Side-chain swaps in a minibinder against SigD

The target is the ECF RNA polymerase sigma factor SigD from Nocardiaceae.

Target sequence: MSTSMDTLEDVVPRAVAGDRAALERVLVLIQPPIRRYCASRIGNLDVAADDVVQDVCLALVTAIPKYRDMGKPFMAFVYGIAAHKLADAGRRSALRQTFSTAELPEEVSGEDGPEQVALGDELRSHAQALMNTLPPKYSKIILMRVVWGLTAPQTGEALGMTAGAVRVAQHRAMNMLRAELSNFSLLAARTAA

Starting binder: MKLSPEGRETLREIARRLGDGTAVGKVINRILDKPDDEVDIDDLYELDYALDKYFEKEGISVADQRAIRLLLTIAFNLVPD

Every structure and binding effect here is computed rather than measured.

1. Does the D64A variant hold on to the target more tightly? Prediction: Seemingly not; its grip stays similar. D64, in the binder's fourth helix, forms a salt bridge with target R124, whereas alanine simply rests against that arginine. The binder shifts, bringing its T10 against target L181 and its R69 against the like-charged target R41. Either the salt bridge adds little or the new contacts offset its loss. The starting design remains the current lead.

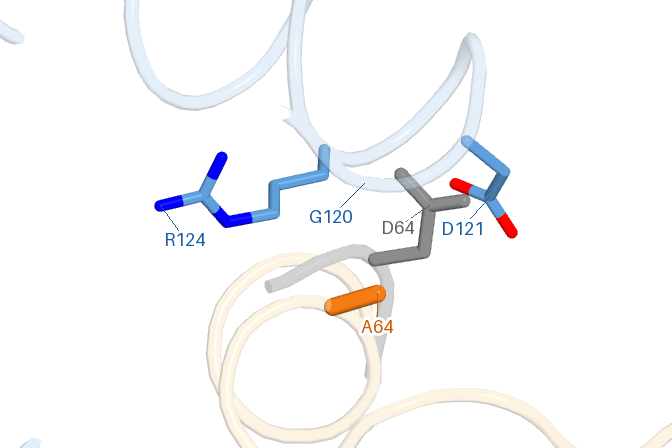
D64A near target G120, D121 and R124, with the old side chain gray, the new one orange and target residues blue. Each close-up shows one of several predicted models, with close polar atoms joined by dashes; the text follows the consensus of the predictions, so the two can differ.

2. Would Y45V strengthen how the binder grips the target? Prediction: No, it weakens the grip. Y45, in the binder's third helix, lies against target Y79. With valine, the binder has no reliable placement, so its new contacts are unknown. A short, branched side chain with no polar group may suit this surface poorly. The swap is dropped.

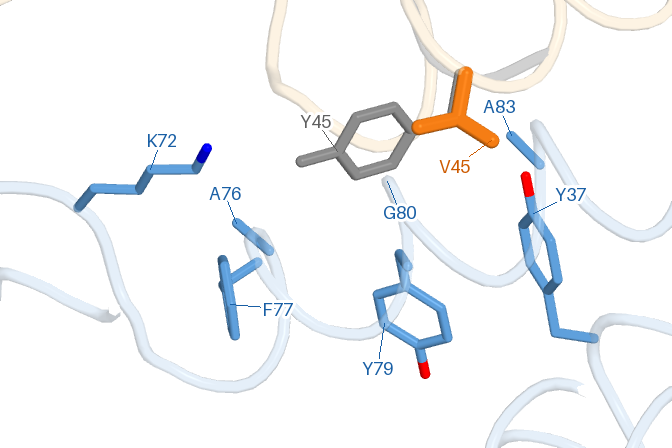
Y45V overlaid on the earlier pose, near target A76, Y79 and G80.

3. In which direction does Y49Q shift affinity for the target? Prediction: Neither direction; affinity is likely unchanged. Neither tyrosine nor glutamine at this third-helix position keeps a consistent contact with the target, which may be why exchanging a ring for an amide matters little. The pose moves and binder T10 meets target L181, but the current lead stands.

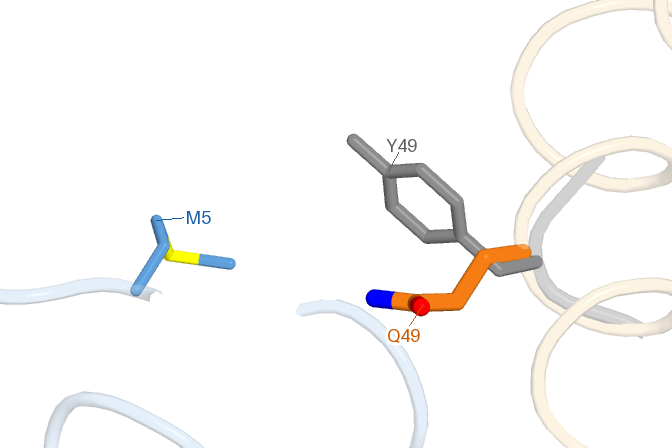
Y49Q, shown with target M5.

4. Does the variant combining E13L, L18Q and Y45H hold on to the target more tightly? Prediction: Seemingly not; its grip loosens. In the binder's first helix, E13 forms a salt bridge with target R190 while lying near the like-charged target E122, and L18 leans on target L119. The swaps remove that charge, make the leucine site polar and shrink the ring facing target Y79. No dependable pose emerges, and the loss cannot be assigned to any one swap. None is kept.

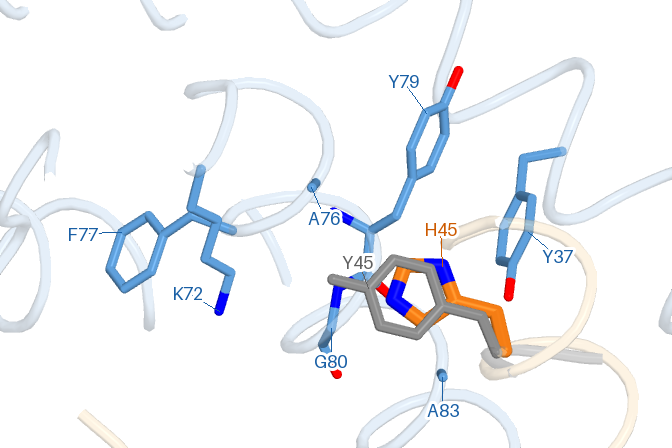
Y45H overlaid on the earlier pose, near target A76, Y79 and G80.

5. Would D64N strengthen how the binder grips the target? Prediction: Yes, it strengthens binding greatly. In place of aspartate's salt bridge to target R124, asparagine hydrogen-bonds to target D121 and R124 and nestles against target G120 and R124. The binder also resettles: its D43 pairs with target K72, and its R17 leaves target L123. Alanine removes the same charge without benefit, so the gain probably depends on the amide, which can both donate and accept hydrogen bonds at a site of mixed charge. This variant becomes the current lead.

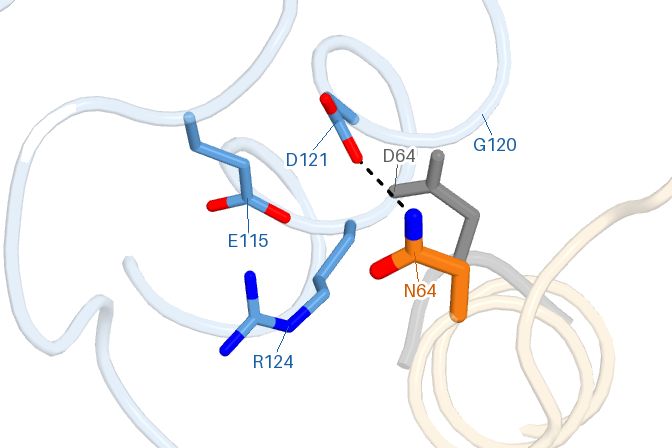
D64N beside target G120, D121 and R124.

6. In which direction does R69F shift affinity for the target? Prediction: Downward; affinity likely drops. R69, in the binder's fourth helix, sits close to target R41, and phenylalanine replaces that pairing of positive charges with a packing contact. However, binder D52 loses its salt bridge to the same arginine, and binder E46 parts from target K72. These losses may outweigh any relief from repulsion. The current lead keeps R69.

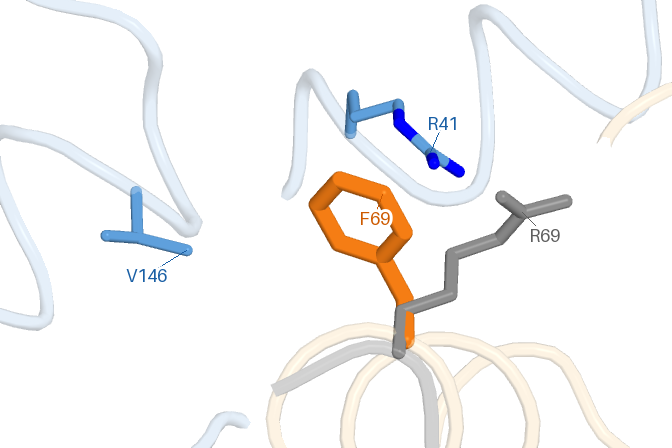
R69F beside target R41 and V146.

7. Does the R66T variant hold on to the target more tightly? Prediction: Seemingly not; its grip stays similar. R66, in the binder's fourth helix, only grazes target W148 and the target stretch from S40 to N44. The shorter threonine meets target P105 instead, while binder E46 and Y49 lose touch with target K72 and P73, respectively. The gains and losses appear to balance, and the swap is not kept.

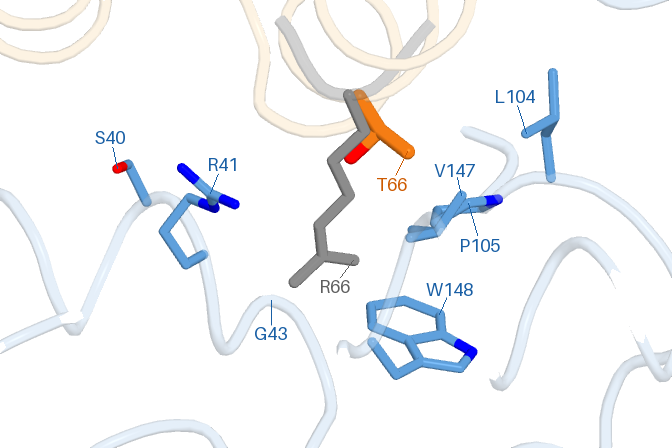
R66T among target S40, R41, P105 and W148.

8. Would Y45N strengthen how the binder grips the target? Prediction: No, binding stays roughly where it was. In the current lead, Y45 covers target A76, Y79 and G80, and asparagine still reaches the alanine and glycine. Binder E46 gains a salt bridge to target K72 as binder D52 loses its own to target R41. The ring thus seems dispensable here, and valine's trouble may lie in its shape or lack of polarity, although that swap is made in a different pose. The current lead keeps Y45.

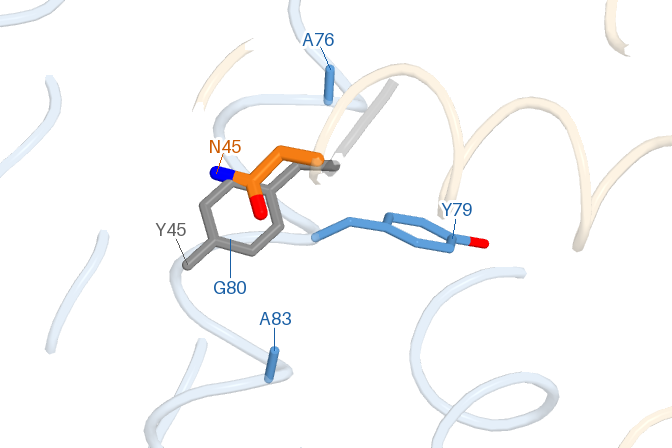
Y45N beside target A76, Y79 and G80.

9. In which direction does E13S shift affinity for the target? Prediction: Upward; affinity likely rises. E13, in the binder's first helix, touches target L187 and forms a salt bridge with target R190, while serine makes no lasting contact. The contacts do not explain the improvement. The variant becomes the current lead, carrying E13S and D64N.

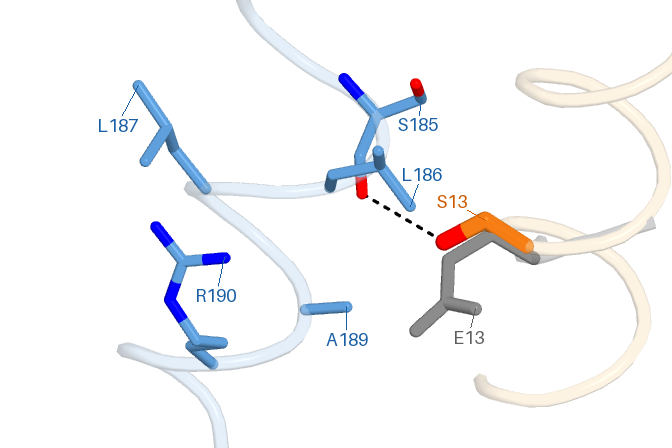
E13S near target L186, L187 and R190.

10. Does the A67Y variant hold on to the target more tightly? Prediction: Seemingly not; its grip loosens sharply. A67, in the binder's fourth helix, sits against target R124, the arginine that binder N64 engages. With tyrosine, no convincing pose is found. The large ring probably lacks room where a methyl group fits, and may disturb the neighbouring hydrogen bonds. Alanine stays.

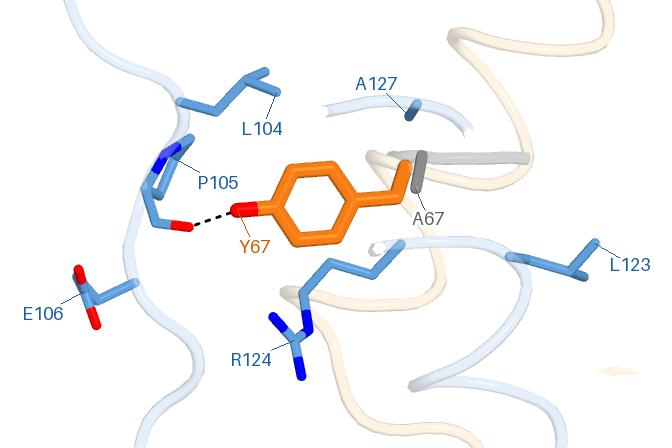
A67Y among target E106, L123, R124 and A127.

11. Would R17L strengthen how the binder grips the target? Prediction: No, it weakens the grip. R17, in the binder's first helix, lies along target L119 and forms a salt bridge with target E122. Leucine instead touches target L123, A188 and A192, and binder T10 gains a backbone hydrogen bond to target S185. These contacts apparently cannot replace arginine, whose long stem and charged tip suit a hydrophobic patch next to an acid. The swap is dropped.

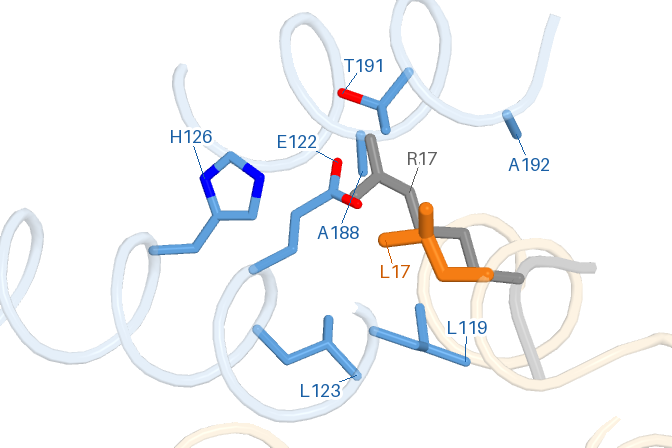
R17L among target L119, E122, L123, A188 and A192.

12. In which direction do D42F, Y54F and L70Q together shift affinity for the target? Prediction: Steeply downward; affinity likely drops a long way. D42 and Y54, in the binder's third helix, merely brush target K72 and L119, respectively, whereas L70, in its fourth, presses against target M131 and V146. The variant cannot be placed with confidence. A polar glutamine on that hydrophobic patch is a plausible cause, but its effect is not isolated. The current lead is unchanged.

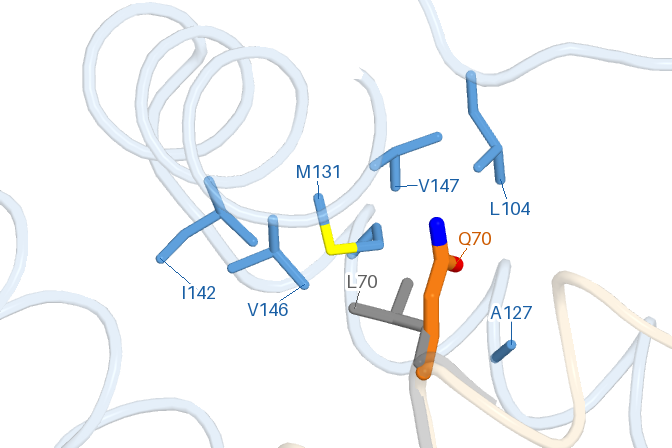
L70Q overlaid on the earlier pose, near target M131, V146 and V147.

13. Does the I74A variant hold on to the target more tightly? Prediction: Seemingly not; its grip becomes much looser. I74, in the binder's fourth helix, fits against target L177, R178 and L181. With alanine, the binder has no well-defined position on the target. A methyl group is probably too small to fill this largely hydrophobic site, so isoleucine stays.

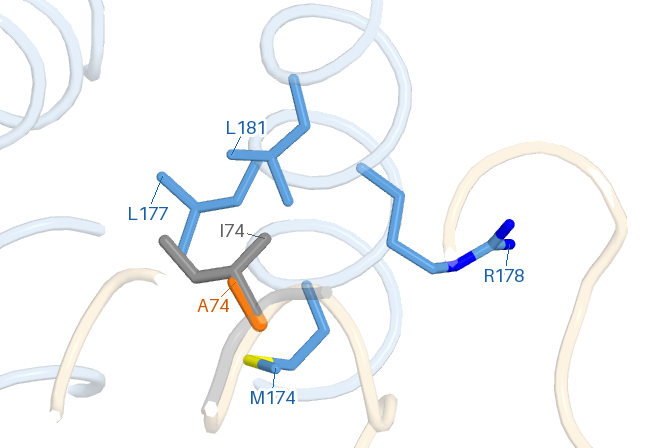
I74A beside target M174, L177, R178 and L181.

14. Would D40T, D42E and K53E together strengthen how the binder grips the target? Prediction: Yes, they strengthen binding. D40, in a binder loop, and D42, in its third helix, scarcely reach target K72. After the swaps, T40 has no regular partner, while the longer E42 rests against that lysine. Further along the helix, binder K53 has no stable contact, but E53 forms a salt bridge with target R36. Binder D81 also gains a backbone hydrogen bond to target R167. Better placement of acids against this basic surface may explain the gain, though no single swap can be credited. All three enter the current lead.

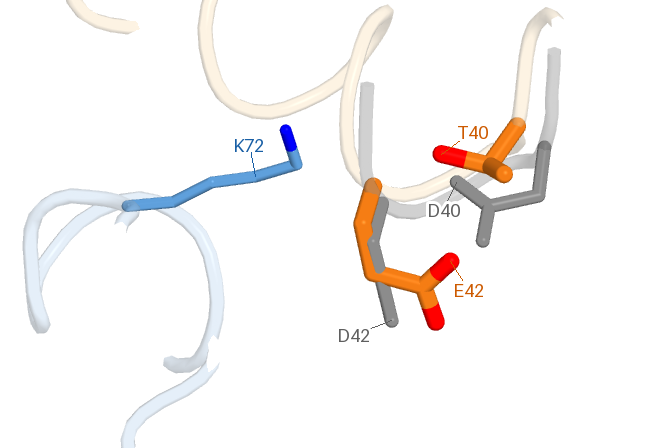
D42E and D40T beside target K72.

15. In which direction do A67D, R69E and I74H together shift affinity for the target? Prediction: Downward; affinity likely falls steeply. In the binder's fourth helix, A67 touches target R124, R69 lies near target R41, and I74 sits against target L177 and R178. The new acids could in principle pair with arginines, but no trustworthy pose results. Histidine may suit the hydrophobic site poorly, and aspartate may crowd alanine's position, but the effects cannot be separated. None is kept.

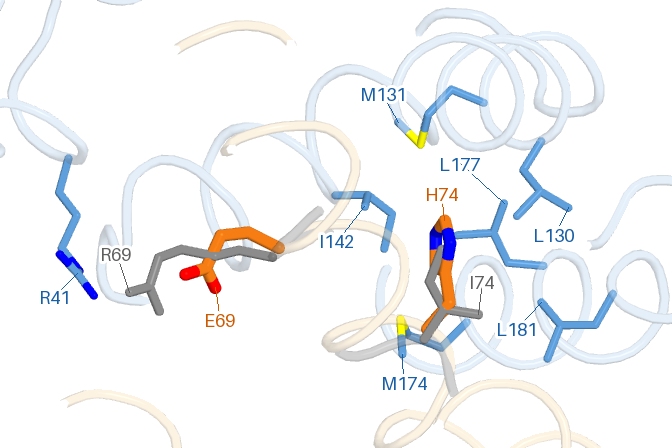
I74H and R69E overlaid on the earlier pose, near target R41, M174, L177 and L181.

The best design overall is variant 14, which carries E13S, D40T, D42E, K53E and D64N and is predicted to bind far better than the start.

Final binder: MKLSPEGRETLRSIARRLGDGTAVGKVINRILDKPDDEVTIEDLYELDYALDEYFEKEGISVANQRAIRLLLTIAFNLVPD

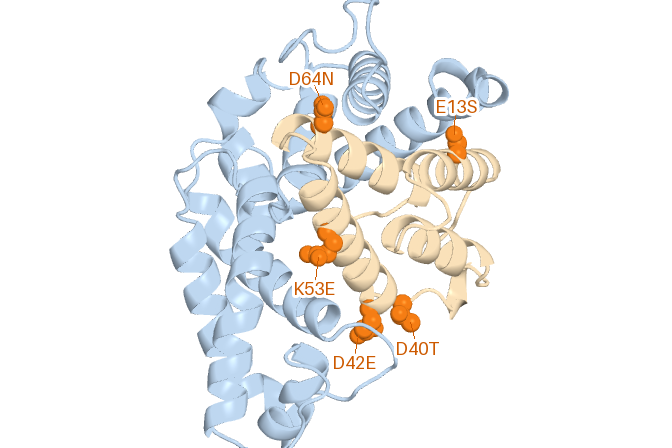
The whole final complex, with the target pale blue, the binder pale orange and side chains that differ from the start as orange spheres.

What does SigD want from a binder? The predictions favor a hydrophobic face on the fourth helix, with binder L70 on target M131, V146 and V147, and binder I74 on target L177 and R178. Binder I68 and L71 extend this face to target L123, though no variant tests them. Alongside, the predictions favor a small residue at binder position 67 and an asparagine at 64 that hydrogen-bonds to target D121 and R124.

Around this core, they favor binder R17 opposite target E122, serine over glutamate at binder position 13, and an acidic third helix facing target R36, R41 and K72. Binder position 45 accepts tyrosine or asparagine, and 66 accepts arginine or threonine. Swaps to avoid are a bulky ring at 67, alanine at 74, valine at 45, leucine at 17, phenylalanine at 69 and, less certainly, polar residues at 70 or 74.